The target is a bacteriocin of the lactococcin 972 family from Saccharomonospora, and the binder is a nanobody. The site lies mostly on the target's strands, where aromatic side chains sit alongside polar and charged ones.

Target sequence: MRVKKLMASAVVAGALTTGVGALSVPAFAESAQAQGDVSTMACGVRAWEPTVSGGTLTGRTGRGGCTTRTTYLWSQVKRDINNWPDRVHGENYRTYVVNAYVDARGGCGPAARHYTEGWATSGGADESGHPWRC

Starting nanobody: QVQLVESGGGLVQPGGSLRLSCAASGIDFSSSLAGWYRQAPGKQRELVARSLNEFVIEYADSVKGRFTISRDNDKSTVYLQMNSLKPEDTAVYYCNIQYINRSEKKVENSWGQGTQVTVSS

Computed backbone of the complex, before any changes:
């Protein structure tokens, strides 16, 4: 949904969007924060739909609500390919974390449905929706 | 469903080498944590090595420098090259794959049946 937006850390106050029609340049700083908040969840993993900026896909996975460390917290941003193994465009990981975010980044290829998939070695996995990107 | 086929164990003299293989089917191997554990009689199963991907690898201290884990995502196979084997490496070695069960949004573990490695003169 392209809309005009507003956001969070840098922009609190909000007046960002007005000048240039939907320049809600979905506000780069905002998109990261708006997509990755795990602070209120029960212990588990969440994956957020990929975003694109400057030809780069970013897929965020977060672990939140936990009290024990996981050895790995892993994120992959993937392209959904019908009747073929999905292609990993980027991946990233963090080690020995309790609650944290990790962003997988990779270059855009063809326009297609893309999604983020993430998991933690202490359990918990999630898969985002598959929006059209690139 | 998920199937793991292990091979490569056996009897070898101290200082020798063995290469274990574990081929997986029924999972998205490229999105899986693959590794090897071992259990000697009377001891708990312990991590030997595991690979998140081709570059992110973890080894037990006792095997660093002697064992090398590798993976081939095209063949859905994880390998353990064991060099400079010692009697204390004698154990049953188990392949483990952690993968995502997408319908339940959970990580599952699959274990091989184990292969015996015996190092003795």
């Amino acid at each position: 949904m392209r809309v005009k937006k507003l956001m969070a850390s840098a922009v609190v106050a909000g007046a960002l969007t007005t000048g240039v029609g939907a320049l809600s340049v979905p506000a780069f700083a905002e998109s990261a924060q708006a997509q990755g908040d795990v602070s209120t969840m029960a212990c588990g993993v969440r994956a957020w739909e990929p975003t694109v900026s400057g030809g780069t896909l970013t897929g965020r996975t977060g672990r939140g609500g936990c009290t024990t460390r996981t050895t790995y917290l892993w994120s992959q941003v993937k392209r959904d390919i019908n009747n073929w193994p999905d292609r990993v465009h980027g991946e990233n990981y963090r080690t020995y974390v309790v609650n944290a975010y990790v962003d997988a980044r990779g270059g855009c290829g063809p326009a297609a449905r893309h999604y983020t998939e993430g998991w933690a070695t202490s359990g918990g996995a999630d898969e985002s929706g598959h929006p059209w990107r690139c | 469903q998920v199937q793991l086929v292990e091979s490569g164990g056996g009897l070898v003299q101290p200082g020798g080498s063995l290469r274990l293989s574990c081929a997986a089917s029924g999972i998205d191997f490229s999105s899986s944590l693959a590794g090897w554990y071992r259990q000697a009689p009377g001891k708990q199963r312990e991590l030997v090595a595991r690979s998140l991907n081709e570059f992110v690898i973890e080894y037990a201290d006792s095997v660093k420098g002697r064992f090398t884990i590798s993976r081939d995502n095209d063949k859905s196979t994880v390998y353990l090259q064991m060099n400079s084997l010692k009697p204390e490496d004698t154990a049953v070695y188990y392949c483990n794959i952690q993968y995502i069960n997408r319908s339940e949004k959970k990580v599952e573990n699959s274990w091989g049946q184990g292969t015996q490695v015996t190092v003795s003169s």

Residues are numbered sequentially along each chain, without an antibody numbering scheme, and every mutation is in the nanobody. All structures and outcomes here are computed, and none has been checked by experiment. Each mutant is built on the working design, the best so far, and compared with it.

The first mutant is Val56Asp/Lys106Arg. Val56 in CDR2 packs against target Tyr72 and Tyr93, while Lys106 in CDR3 only grazes target Ala125. It is predicted to bind more weakly. The model cannot place it confidently, but a carboxylate is probably a poor substitute for a nonpolar group lying against aromatic rings.

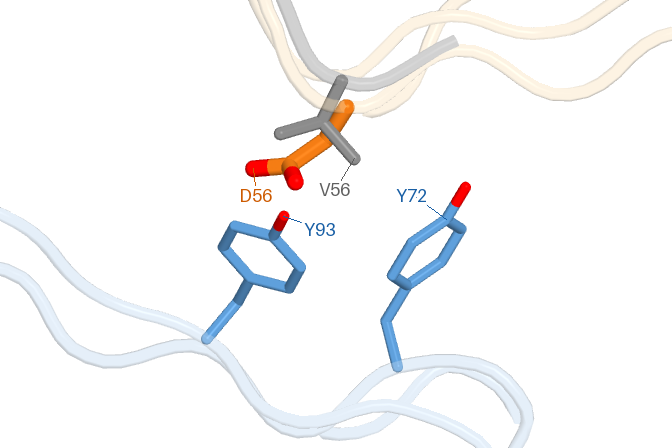
Val56Asp overlaid on the earlier pose near target Tyr72 and Tyr93, with the old side chain gray, the new one orange and target residues blue. These views use one predicted model apiece and draw its polar contacts as dashes; the text follows the consensus of the predictions, so the two can differ.

Leu52Phe/Arg102Asn changes both CDR2 and CDR3. Leu52 rests against target Tyr72, Trp74, Tyr93 and Trp119. Arg102 forms salt bridges with target Glu117 and Glu127, though it also lies near the like charge of target Lys78. The result is a predicted loss, with no reliable pose. A neutral asparagine cannot keep those salt bridges, and a rigid phenyl ring may fit poorly at 52.

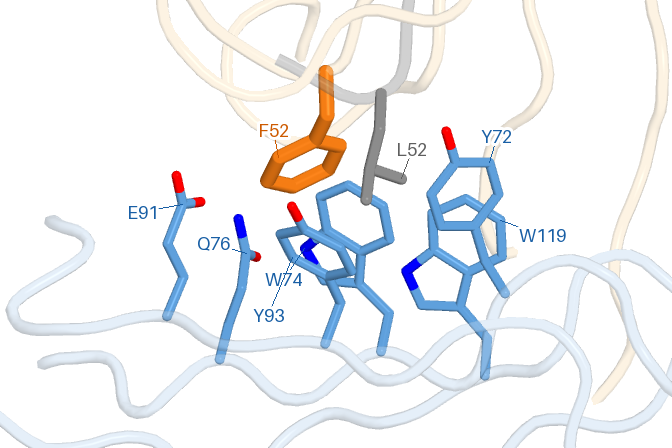
Leu52Phe among target Tyr72, Trp74, Tyr93 and Trp119.

Leu52Trp/Arg102Gln replaces the same leucine in the aromatic cluster and the same salt-bridging arginine. This mutant comes out behind in the prediction, and its placement is uncertain. Glutamine reaches farther than asparagine but is still uncharged, and tryptophan demands even more room than phenylalanine. Either could be responsible.

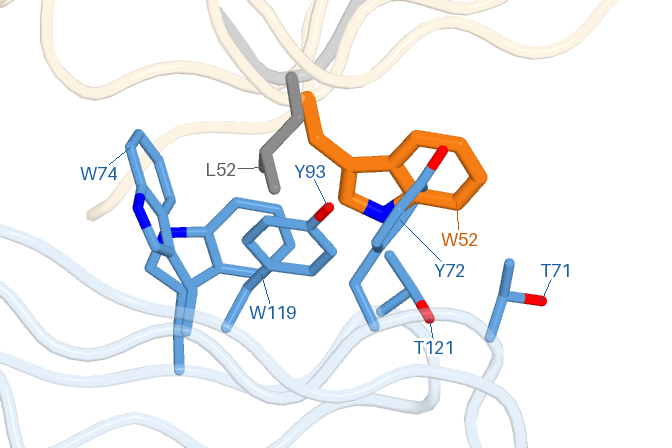
Leu52Trp overlaid on the earlier pose beside target Tyr72, Trp74, Tyr93 and Trp119.

Asp28Leu/Glu58Phe exchanges two acids for hydrophobic residues. Asp28 in CDR1 makes a salt bridge with target Lys78, close to the similarly charged target Glu117, and Glu58 in CDR2 hydrogen-bonds to target Tyr96. The modelled interaction gets weaker, and no dependable pose emerges. Neither new side chain can make those polar bonds, which presumably outweighs any relief of repulsion.

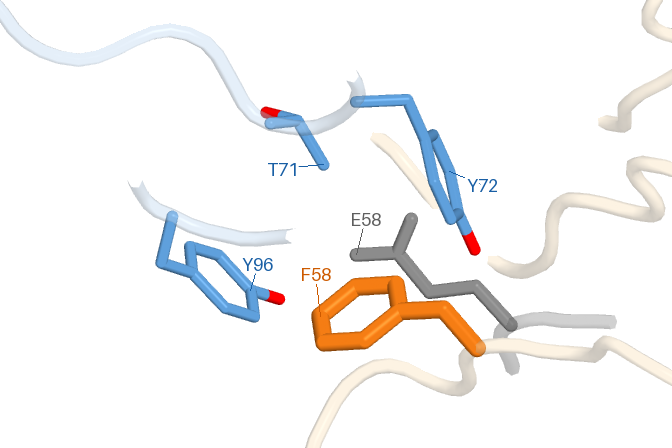
Glu58Phe near target Thr71, Tyr72 and Tyr96.

Arg50Lys/Leu52Met lies wholly in CDR2, where Arg50 brushes target Thr71 and Tyr72 and Leu52 sits in the aromatic cluster. It is predicted to bind more tightly and becomes the working design. Met52 packs on target Trp74 and Trp119, while Lys50 has no consistent contact. Flexible, unbranched methionine may settle between the rings more easily than leucine or an aromatic residue. Its list of partners is shorter, however, so contacts alone do not explain the gain, and Lys50 may share the credit.

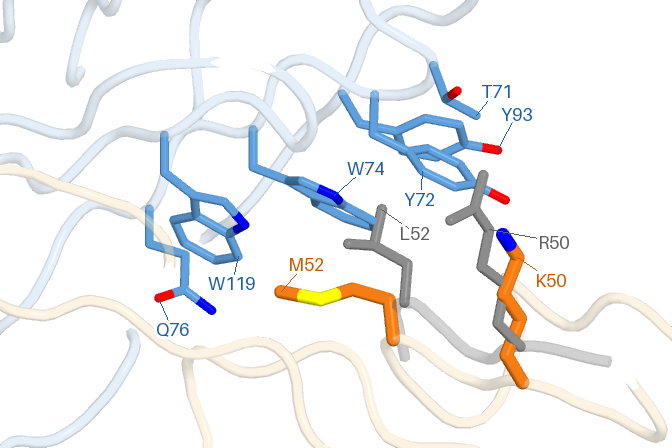
Leu52Met and Arg50Lys with target Thr71, Tyr72, Trp74 and Trp119.

Next comes Ser30Lys/Arg102His. Ser30 in CDR1 hydrogen-bonds through the backbone to target Gln76, and Arg102 now pairs with target Glu117, still near target Lys78. The mutant is predicted to bind worse, without a trustworthy pose. A backbone bond could survive a side-chain swap, so suspicion falls more on histidine, which is shorter than arginine and mostly neutral.

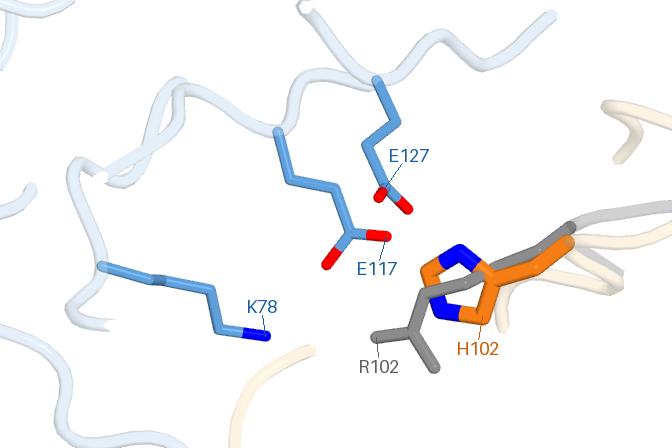
Arg102His overlaid on the earlier pose near target Lys78, Glu117 and Glu127.

Leu33Asn/Val107Tyr alters two hydrophobic contacts: Leu33 in CDR1 leans on target Tyr72, and Val107 in CDR3 on target Trp119. The predicted loss is large, and the model finds no convincing arrangement. Asparagine likely offers too little nonpolar surface to an aromatic ring, while tyrosine may be too big for the space valine fills.

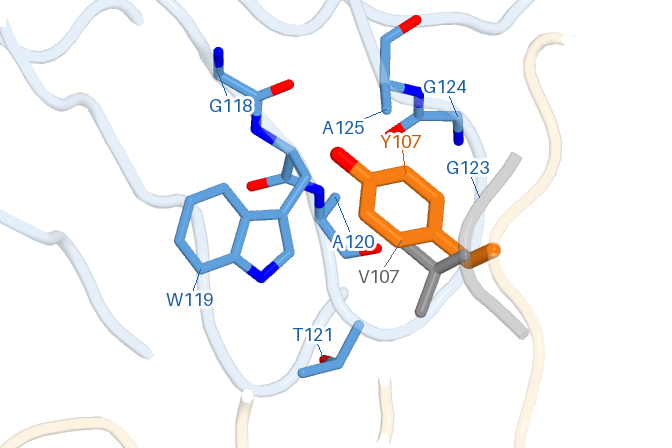
Val107Tyr overlaid on the earlier pose beside target Trp119, Thr121 and Ala125.

Glu104Leu/Lys106Glu sits at the edge of the interface in CDR3. Glu104 has no lasting target contact, and Lys106 just reaches target Ala125. The modelled interaction gets stronger, so both mutations join the working design. The new residues touch no more than the old ones did, but elsewhere Lys50 gains a hydrogen bond to target Tyr72 and the nanobody's Ile57 packs on target Trp74. The effect may be indirect, perhaps a small shift in how the nanobody sits.

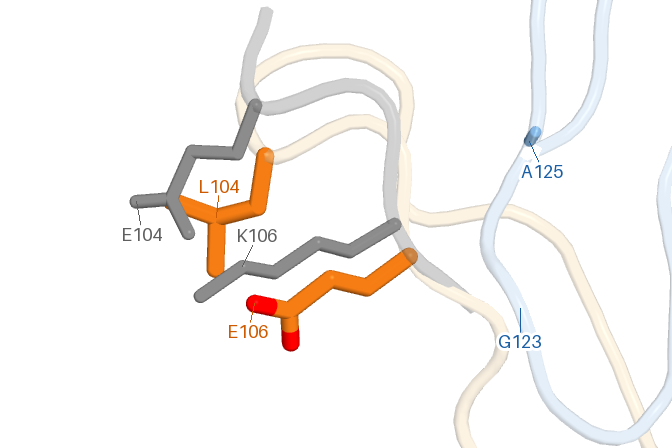
Lys106Glu and Glu104Leu near target Gly123 and Ala125.

In Phe55Arg/Arg102Gln, the outgoing CDR2 phenylalanine packs on target Trp74, Glu91, Asn92 and Tyr93, and the outgoing arginine pairs with target Glu117. It is predicted to bind far more weakly, and its pose is unresolved. Giving up both ring packing and a salt bridge is a plausible cause. Every replacement of Arg102 has accompanied a predicted loss, though always alongside another mutation.

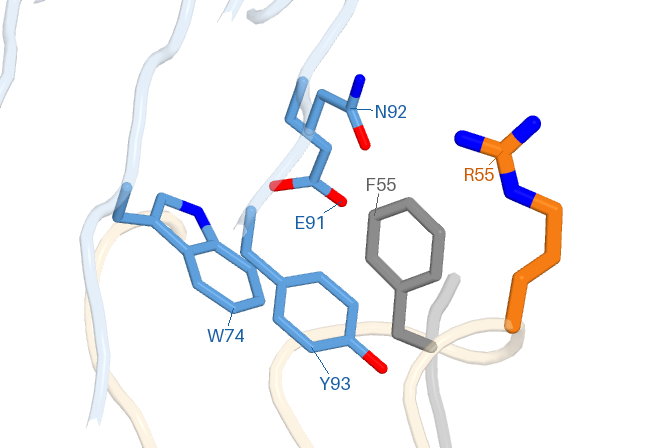
Phe55Arg overlaid on the earlier pose beside target Trp74, Glu91, Asn92 and Tyr93.

Leu33Phe/Val107Thr returns to the residues resting on target Tyr72 and Trp119, respectively. It comes out far ahead in the prediction and is carried forward. Phe33 spans target Tyr72, Trp74, Trp119 and Thr121, while Thr107, shaped much like valine, stays on target Trp119. CDR2 adjusts as well. Met52 and Val56 pick up target Tyr72 and Asn53 picks up target Trp74, while Lys50 leaves target Tyr72 and Met52 leaves target Trp119. The phenyl ring probably fills space that leucine left open, although its contribution cannot be separated from threonine's.

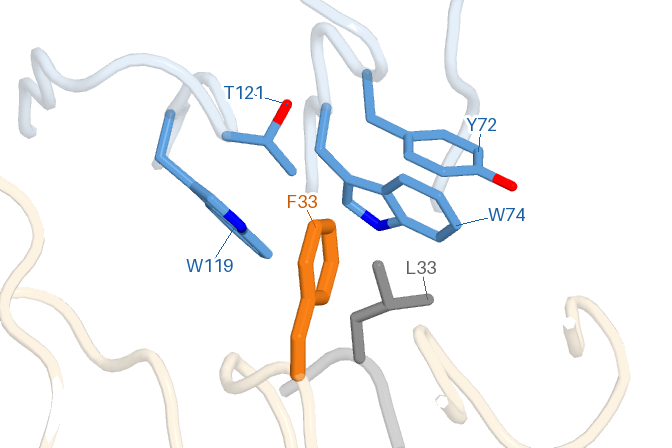
Leu33Phe with target Tyr72, Trp74, Trp119 and Thr121.

Phe33Trp/Lys105Ala enlarges the ring lying across that aromatic cluster and shortens a CDR3 lysine. Lys105 makes a salt bridge with target Asp126 and a backbone-to-backbone hydrogen bond with target Ala125. This mutant is predicted to bind much worse and cannot be positioned with confidence. Tryptophan may overfill the space, and alanine forfeits the salt bridge even if the backbone bond survives.

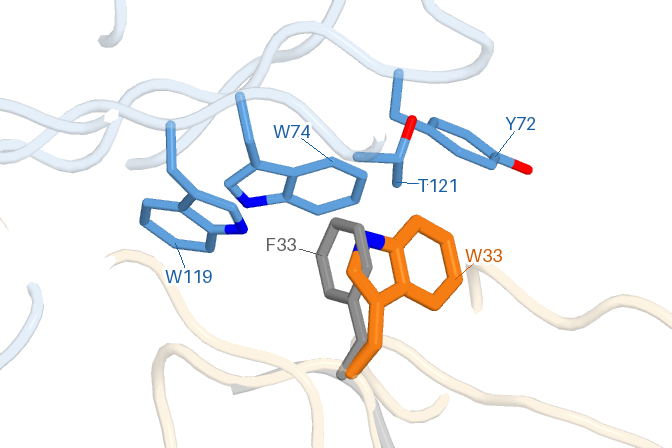
Phe33Trp overlaid on the earlier pose among target Tyr72, Trp74, Trp119 and Thr121.

Met52Trp/Val56Phe introduces two rings into CDR2. Both original residues pack on target Tyr72 and Trp74, and Val56 also meets target Tyr93. The modelled interaction gets much weaker, with no settled pose. Crowding is a reasonable guess, consistent with the earlier aromatic substitutions at 52. An aromatic surface does not necessarily have room for more aromatic partners.

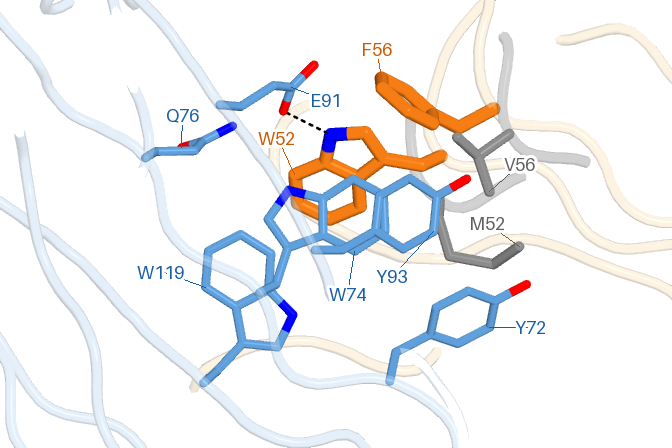
Val56Phe and Met52Trp near target Tyr72, Trp74, Tyr93 and Trp119.

Phe33Met/Ile100Leu keeps both positions hydrophobic. Phe33 covers the aromatic cluster, and Ile100 in CDR3 packs on target Glu117, Trp119 and Ala125. A large predicted loss follows, leaving the binding mode unclear. Shape probably matters here: methionine lacks phenylalanine's flat face, and leucine branches at a different carbon from isoleucine.

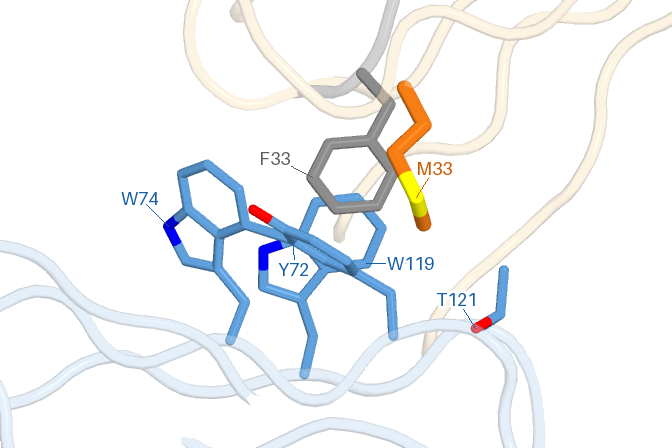
Phe33Met beside target Tyr72, Trp74, Trp119 and Thr121.

Ser31Tyr/Val56Phe replaces two small residues. Ser31 in CDR1 hydrogen-bonds to target Gln76 and Lys78 and touches target Trp119, while Val56 lies against target Tyr72, Trp74 and Tyr93. The mutant falls far behind in the prediction and yields no reliable pose. Tyrosine keeps a hydroxyl but holds it much farther out, probably beyond serine's partners, and Phe56 may again crowd the rings.

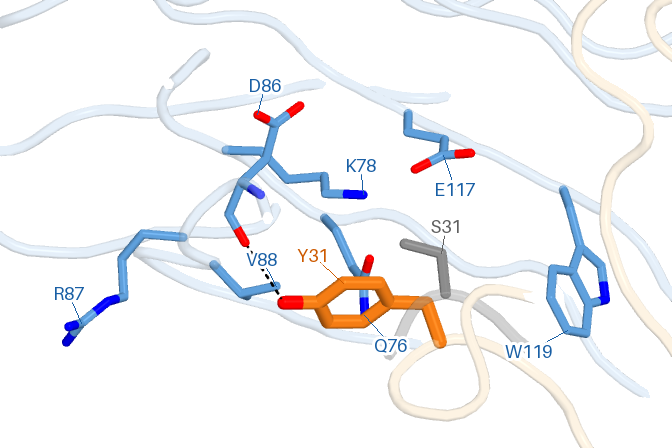
Ser31Tyr near target Gln76, Lys78 and Trp119.

Ile100Lys/Glu106Ile changes two CDR3 residues. Ile100 packs on target Glu117, Trp119 and Ala125, and Glu106 by now hydrogen-bonds to the backbone of target Gly124. The mutant is predicted to bind far worse, with its placement in doubt. Lysine might pair with target Glu117, but it likely sacrifices compact packing, and isoleucine's side chain cannot make the hydrogen bond.

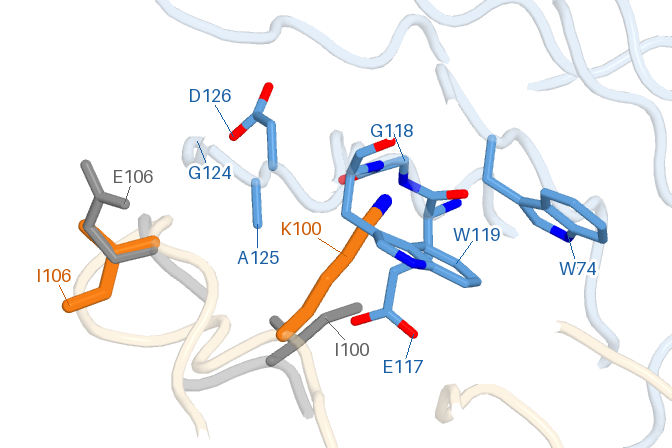
Ile100Lys and Glu106Ile overlaid on the earlier pose near target Glu117, Trp119, Gly124 and Ala125.

The best design overall is therefore the Leu33Phe/Val107Thr mutant, which also carries Arg50Lys/Leu52Met and Glu104Leu/Lys106Glu. It is predicted to bind far more tightly than the starting nanobody, and its interface is modelled with confidence.

Final nanobody: QVQLVESGGGLVQPGGSLRLSCAASGIDFSSSFAGWYRQAPGKQRELVAKSMNEFVIEYADSVKGRFTISRDNDKSTVYLQMNSLKPEDTAVYYCNIQYINRSLKETENSWGQGTQVTVSS

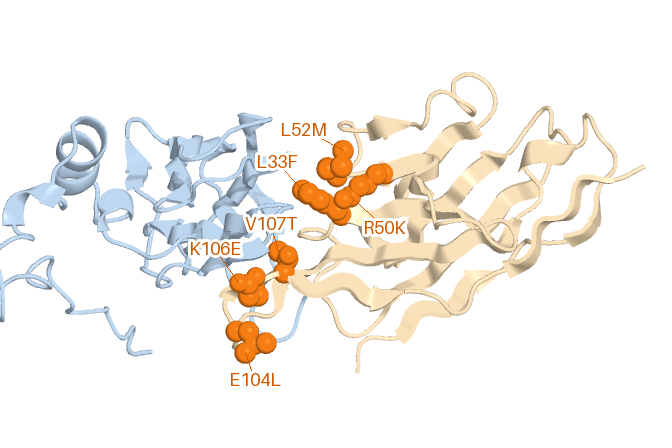
The final complex, with the target pale blue, the nanobody pale orange and side chains that differ from the start as orange spheres.

The predictions favor a binder that fits closely over the target's Tyr72, Trp74, Tyr93 and Trp119. In this nanobody, that means a phenyl ring at 33, a flexible methionine at 52, and compact branched side chains in Val56, Ile100 and Thr107.

Around that core, they favor keeping matched polar partners. Asp28 faces target Lys78, Arg102 reaches target Glu117 and Glu127, and Lys105 pairs with target Asp126. The small Ser31 bonds to target Gln76 and Lys78, Asn53 to target Glu91, Glu58 to target Tyr72, and Glu106 to the backbone of target Gly124.

Because the mutations came in pairs, each preference is an inference. With that caution, the predictions argue against adding rings at 31, 52, 56 or 107, replacing Phe33 with something larger or more flexible, putting charges at 55, 56 or 100, and removing the charges at 28, 102 and 105.